# Fitting a minibinder to a sigma-70 family surface

How does a small helical protein cover greasy side chains while satisfying the polar groups among them? That was the problem posed by this site on a sigma-70 family RNA polymerase sigma factor from Enterobacterales. Its methionines, valines and leucines lay beside serines, an asparagine and a glutamine, which are costly to bury without partners.

Target sequence: MAAVETAQFARYFELFPELTPTQAMTCILYSMGLAITTIADLRDVSPETVRKVLQEARQKLELSNLVAVTSAVQVRLTMAMMGLHIDLREERPRVA

Starting minibinder, 88 residues: SEILEEAYDALKEVGILIVQAYDKWGKRAEEHPSEADDRALAEIASLFGQFIALAIKLEQNMGNEAVVREIYNKLREIADKLKALLAQ

Predicted starting complex, target first:
Amino acid sequence: MAAVETAQFARYFELFPELTPTQAMTCILYSMGLAITTIADLRDVSPETVRKVLQEARQKLELSNLVAVTSAVQVRLTMAMMGLHIDLREERPRVA
Amino acid sequence: SEILEEAYDALKEVGILIVQAYDKWGKRAEEHPSEADDRALAEIASLFGQFIALAIKLEQNMGNEAVVREIYNKLREIADKLKALLAQ
């Protein structure tokens, strides 16, 4: 992982203030389609550690499943392209 | 412009609805896999792809009021479809 790719991920971490950098990185990698075992190898941890981190991130985002976590990552990245942000954690997200 | 602001609001609405739709239907599919759940997830994925394409088109055409209005109308249609999925 080159320094340029790490810097790109740093911008991604800012999009997820609810999450620790480890949680955000793991969610971003997962949303890119990497298998849990691949993420575990990249991070030099067990697959169970990766699953635990994903579930912790899911709970912090207040979502009920990992497909929703993936969609939240992808939606925030798309909205960031527009300079926009959505608050997924407000008690009932609503369109203003 | 006013239509650009409305298009941004619609984009935000669709984004929130996409996550809500995946939250509902992803959970249902995990608990009780069915062909209907698979069709719902496929529809959400199709609408999500359209959302991404429209976000890109909007970014490229912010100064073209006619294009922005067309995008706004399509985002409203997507929002309506997502709301229908959430009501099921």

All structures and outcomes here were computed rather than measured, so every effect on binding is a prediction. Each variant was made from the running best binder and compared with it.

## Leu58Phe

Leu58, on the binder's second helix, rested against target Met82. With phenylalanine there, affinity was predicted to hold steady. The ring only grazed Met82, while binder Ala55 gained contact with that methionine, perhaps compensating. Leucine stayed.

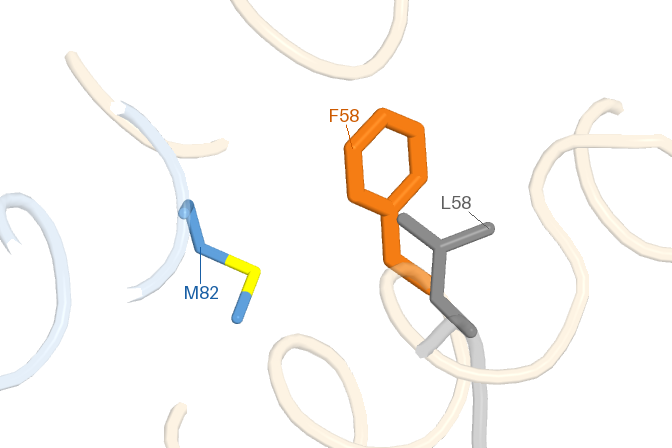
Leu58Phe beside target Met82, with the old side chain gray, the new one orange and the target blue. Throughout, dashed lines are the polar contacts of just the one model drawn; the discussion ignores those that don't recur across predictions.

## Glu59Lys

Next door, binder Glu59 also leaned on target Met82. Substitution with lysine was predicted to be affinity-enhancing. Lys59 touched both target Met81 and Met82 and hydrogen-bonded to the Met81 backbone. Its long stem and terminal amine probably suited methionines beside an available carbonyl. This variant became the running best.

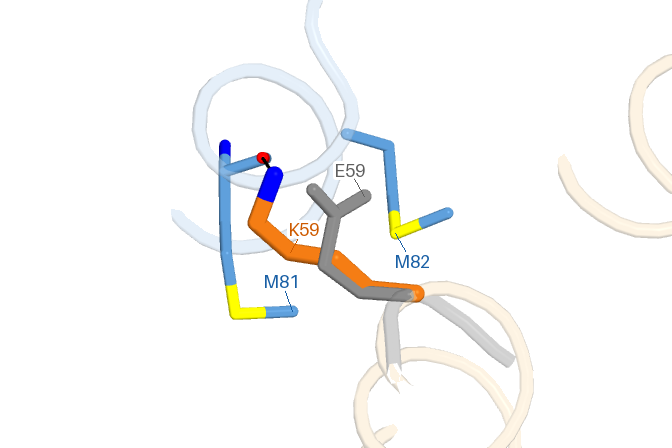
Glu59Lys with target Met81 and Met82.

## Asp23Tyr

Asp23, on the binder's first helix, touched Leu63 in a target loop and hydrogen-bonded with its Ser64 and Asn65. The computed call for tyrosine: far worse. No reliable binding arrangement emerged, so disruption of that polar network was only a plausible explanation. Aspartate stayed.

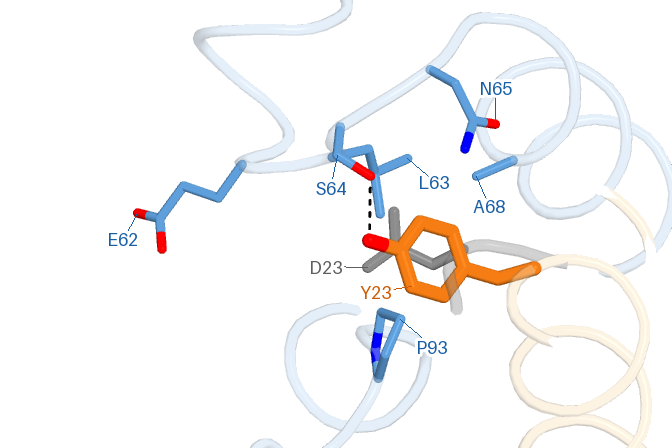
Asp23Tyr with target Leu63, Ser64, Asn65 and nearby residues.

## Glu30Gly

Glu30, late in the binder's first helix, only brushed target Ser64 and Asn65. Modeled with glycine there, binding appeared impaired. Gly30 made no lasting target contact. So little contact was lost that glycine's tendency to loosen helices seemed a likelier cause. Glutamate was kept.

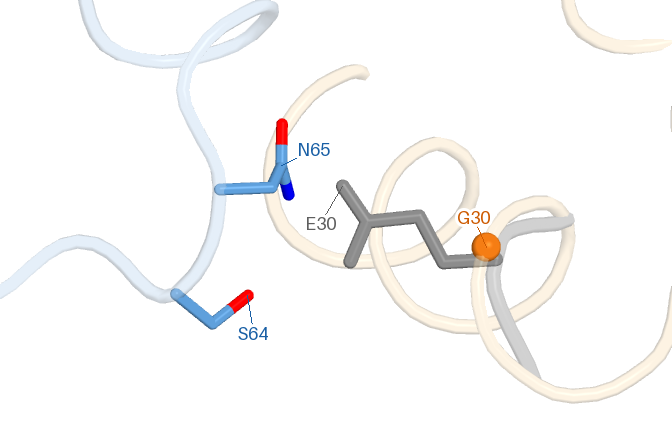
Glu30Gly near target Ser64 and Asn65.

## Ile16Thr + Tyr22Asn

On the binder's first helix, Ile16 met target Ile86, while Tyr22 covered target Val67, Ala68 and Ser71 and hydrogen-bonded through its backbone to target Asn65. With both substitutions, predicted affinity fell sharply.

Thr16 scarcely reached Ile86, and Asn22 kept only Val67 and Ser71. Reduced nonpolar coverage may have been responsible, but neither substitution could be blamed alone. Both were dropped.

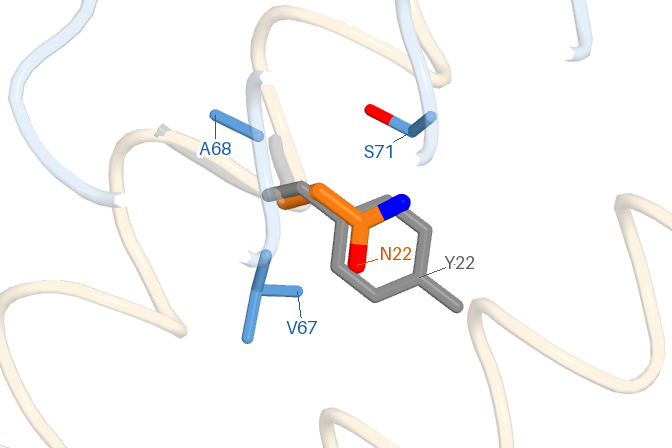
Tyr22Asn with target Val67, Ala68 and Ser71.

## Phe48Asn

Phe48, on the binder's second helix, lay against target Gln74 and Val75. Asparagine was predicted to be affinity-neutral. It hydrogen-bonded to Gln74, which binder Ile52 now also touched, possibly offsetting the lost ring. The running best stood.

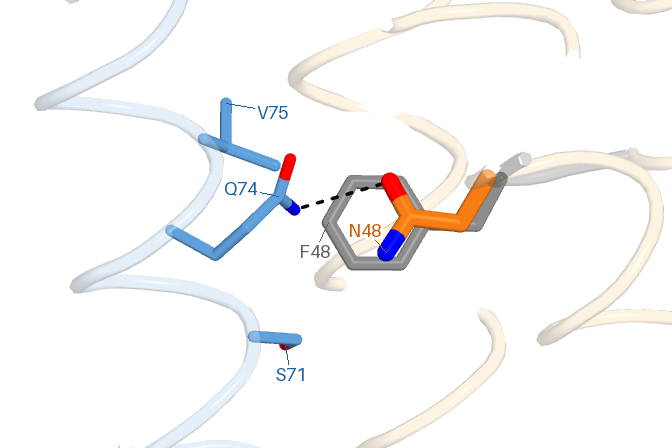
Phe48Asn with target Ser71, Gln74 and Val75.

## Tyr22Ser + His32Gly

Binder Tyr22 covered target Val67, Ala68 and Ser71, whereas His32, in a binder loop, had no stable target partner. The computed call for this pair: no real difference.

Ser22 touched Ala68 and hydrogen-bonded to Ser71, while Gly32 stayed off the target. The new bond may have balanced the lost aromatic packing. The variant was not carried forward.

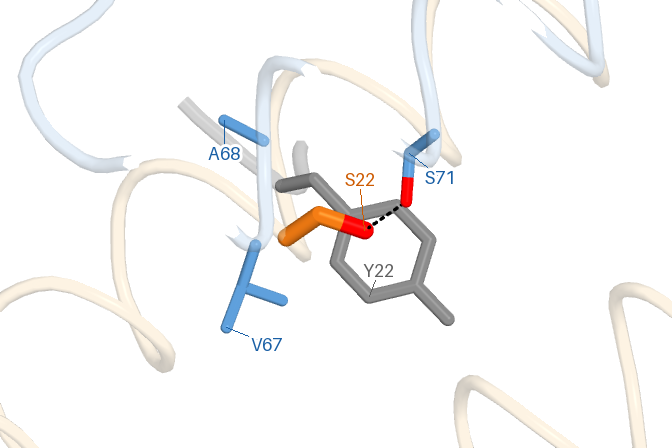
Tyr22Ser with target Val67, Ala68 and Ser71.

## Ile16Val

Binder Ile16 sat against target Ile86. Modeling valine there appeared to leave binding unaffected. The shorter side chain still reached Ile86, suggesting that the extra carbon contributed little. Isoleucine remained.

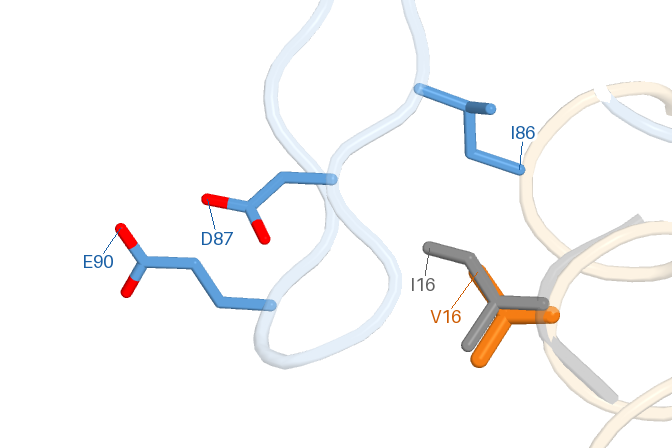
Ile16Val with target Ile86, Asp87 and Glu90.

## Tyr22Ser + Phe48Lys

These two binder rings lay along one target helix, Tyr22 on its Val67, Ala68 and Ser71, and Phe48 on its Gln74 and Val75. With serine and lysine in their places, affinity was predicted to rise.

Ser22 touched Val67 and Ala68 and hydrogen-bonded to Ser71. Lys48 lay against Ser71 and Gln74, hydrogen-bonding to both, and binder Asp23 gained a side-chain bond to target Asn65. A polar network apparently suited this stretch better than the rings did.

Serine had been neutral alongside His32Gly, which pointed toward lysine or the pairing, but Phe48Lys was never tested alone. Both substitutions joined Lys59 in the running best.

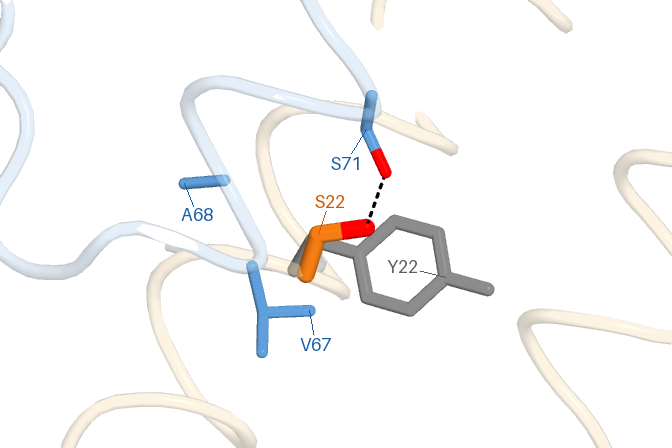
Tyr22Ser with target Val67, Ala68 and Ser71.

## Gly26Thr

Gly26, on the binder's first helix, lightly touched target Asn65 and Val67. Threonine was predicted to be strongly affinity-reducing. It pressed against Val67, while binder Ser22 lost its packing on target Val67 and Ala68, and binder Asp23 lost its backbone bond to Asn65. The added bulk probably wedged the surfaces apart. Glycine stayed.

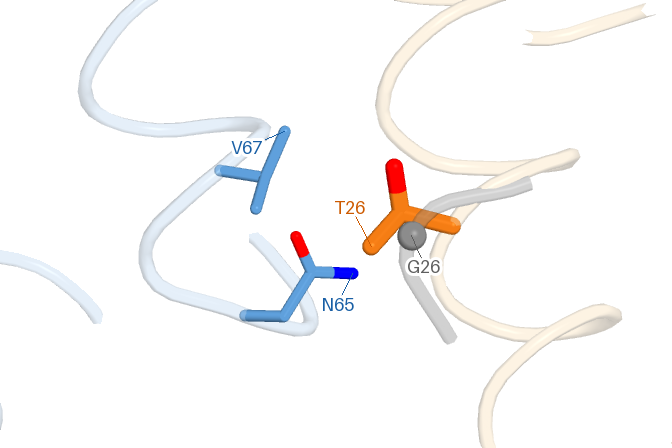
Gly26Thr with target Asn65 and Val67.

## Asp9Tyr

Asp9, on the binder's first helix, had no persistent target contact. The computed call for tyrosine: about the same. The ring found no partner either, presumably because this position lay outside the interface. Aspartate was retained.

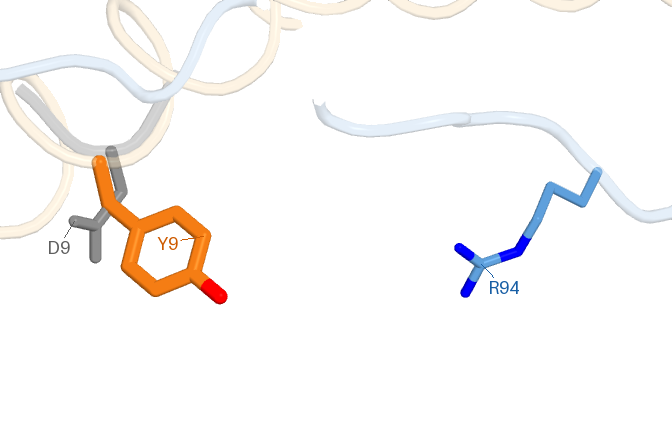
Asp9Tyr with target Arg94.

## Ser22Lys

Binder Ser22 nestled against target Val67 and Ala68 and hydrogen-bonded to target Ser71. Modeled with lysine, binding appeared severely impaired. Lys22 touched all three but lacked the hydrogen bond, and binder Asp23 lost its side-chain bond to target Asn65. Damage to the polar network was the likely cost, and serine stayed.

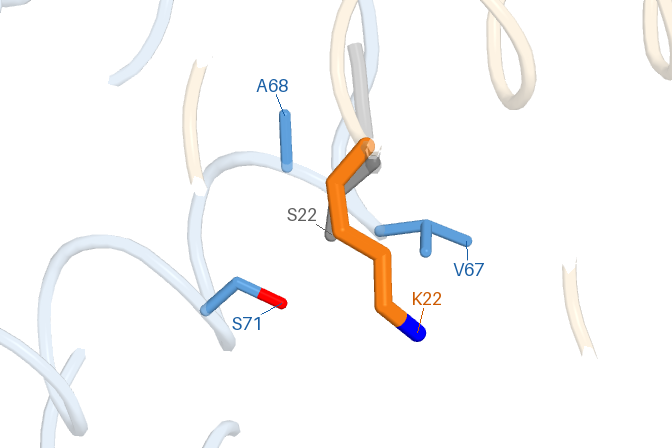
Ser22Lys with target Val67, Ala68 and Ser71.

## Ser22Trp + Ala55Tyr

Binder Ser22 bonded to target Ser71, and Ala55, on the binder's second helix, touched target Met82. With aromatic residues at both positions, predicted affinity dropped steeply. The binder could not be placed with confidence. Crowding was plausible, but there were no trustworthy contacts to implicate either position. Neither substitution was kept.

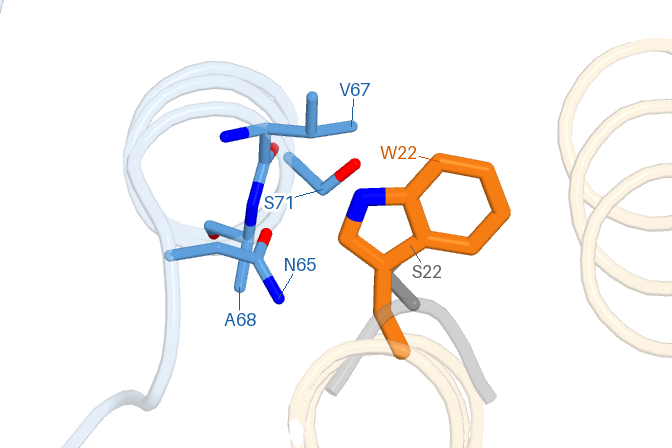
Ser22Trp with target Asn65, Val67, Ala68 and Ser71.

## Phe51Ser + Ala55Ile

On the binder's second helix, Phe51 covered target Val75 and Thr78, a turn away from where Ala55 met target Met82. This pair was predicted to be strongly affinity-reducing.

Ser51 lost hold of the target, although Ile55 reached Thr78 and Met82. Binder Leu11, Lys12 and Ile56 also lost contacts with target methionines. The missing ring, the bulkier isoleucine or both may have unsettled the hydrophobic patch. The pair was discarded.

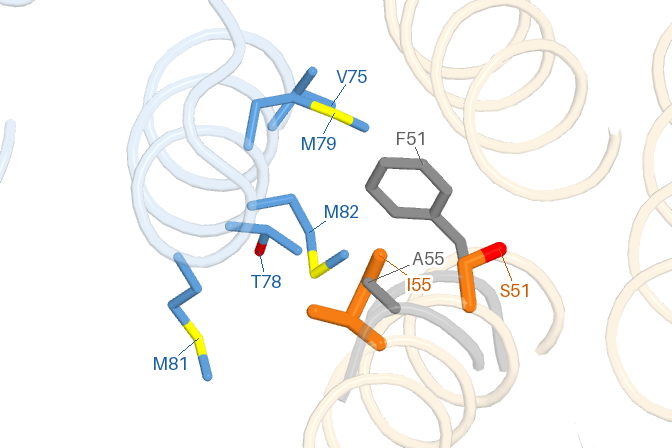
Phe51Ser + Ala55Ile with target Val75, Thr78, Met79, Met81 and Met82.

## Ser22Gln

Binder Ser22 offered its hydroxyl to target Ser71 while touching target Val67 and Ala68. The computed call for glutamine: far worse. Like lysine, it touched all three without making the hydrogen bond.

Size alone seemed an incomplete explanation, since tyrosine had been tolerated alongside binder Phe48. With Lys48 present, a short, well-placed hydroxyl probably fitted best. Serine remained.

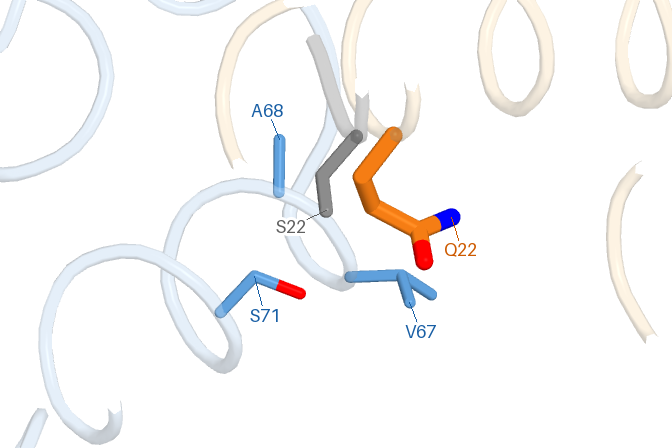
Ser22Gln with target Val67, Ala68 and Ser71.

## Asp23Tyr, alongside Ser22 and Lys48

Binder Asp23 now touched target Leu63 and Ala68, and its side chain bonded to target Ser64 and Asn65. Modeled in this setting, tyrosine appeared to impair binding greatly. It lay against target Leu63, Ser64 and Pro93, but hydrogen-bonded only through its backbone. Packing apparently could not replace the carboxylate's bonds, and aspartate stayed.

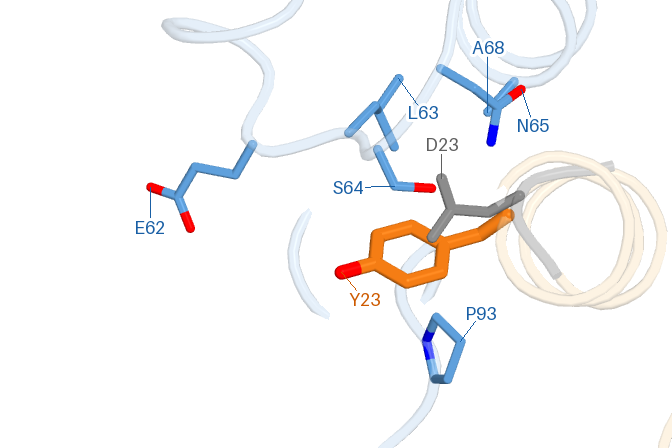
Asp23Tyr with target Leu63, Ser64, Asn65, Pro93 and nearby residues.

## Gly15Val + Leu58Phe

Gly15, on the binder's first helix, grazed target Val75, while binder Leu58 rested on target Met82. With both substitutions, affinity was predicted to fall.

Val15 reached target Val75, Met79 and Glu91, and Phe58 met target Leu84. However, binder Leu11 lost Met79 and Met82, and binder Lys12 lost Met79. Leu58Phe had been neutral in the starting design, so crowding by valine was a reasonable but unproven suspicion. Neither was carried forward.

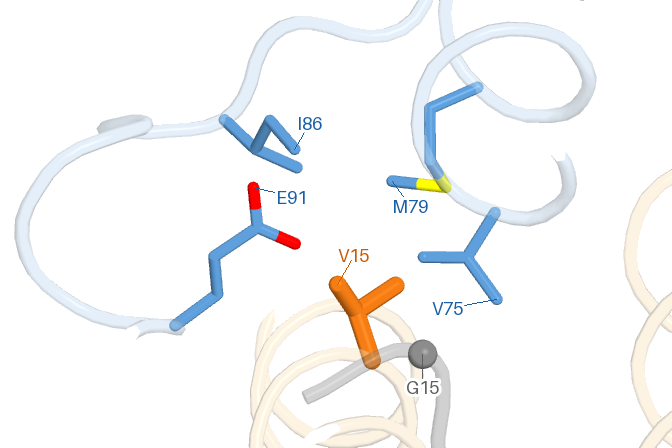
Gly15Val with target Val75, Met79, Ile86 and Glu91.

## Tyr22Ser + Phe48Lys + Glu59Lys

The overall best design carried these three substitutions. It was predicted to bind far better than the start, with a confidently modeled interface.

Final sequence: SEILEEAYDALKEVGILIVQASDKWGKRAEEHPSEADDRALAEIASLKGQFIALAIKLKQNMGNEAVVREIYNKLREIADKLKALLAQ

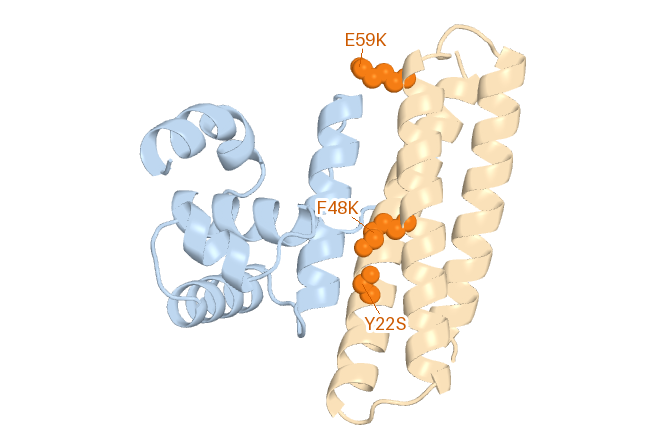
The final complex, with the target pale blue, the binder pale orange and the side chains that differ from the start as orange spheres.

So what did this target want? The predictions favored nonpolar packing over the target surface from Val75 to Leu88. It came from binder Tyr8, Leu11, the stem of Lys12, Ile16, Ile18 and Val19 on one helix, and Phe51, Ala55, Ile56 and Leu58 on the other. Valine served about as well at position 16.

Around that patch, they favored well-placed hydrogen bonds: binder Asp23 to target Ser64 and Asn65, binder Ser22 and Lys48 to the target's Ser71 and Gln74 region, and binder Lys59 to the backbone of target Met81.

They also favored keeping glycine at binder position 26, and probably at 15. They disfavored tyrosine at 23, lysine or glutamine at 22, glycine at 30, and the pairs that enlarged Ala55 while either removing the Phe51 ring or placing tryptophan at 22.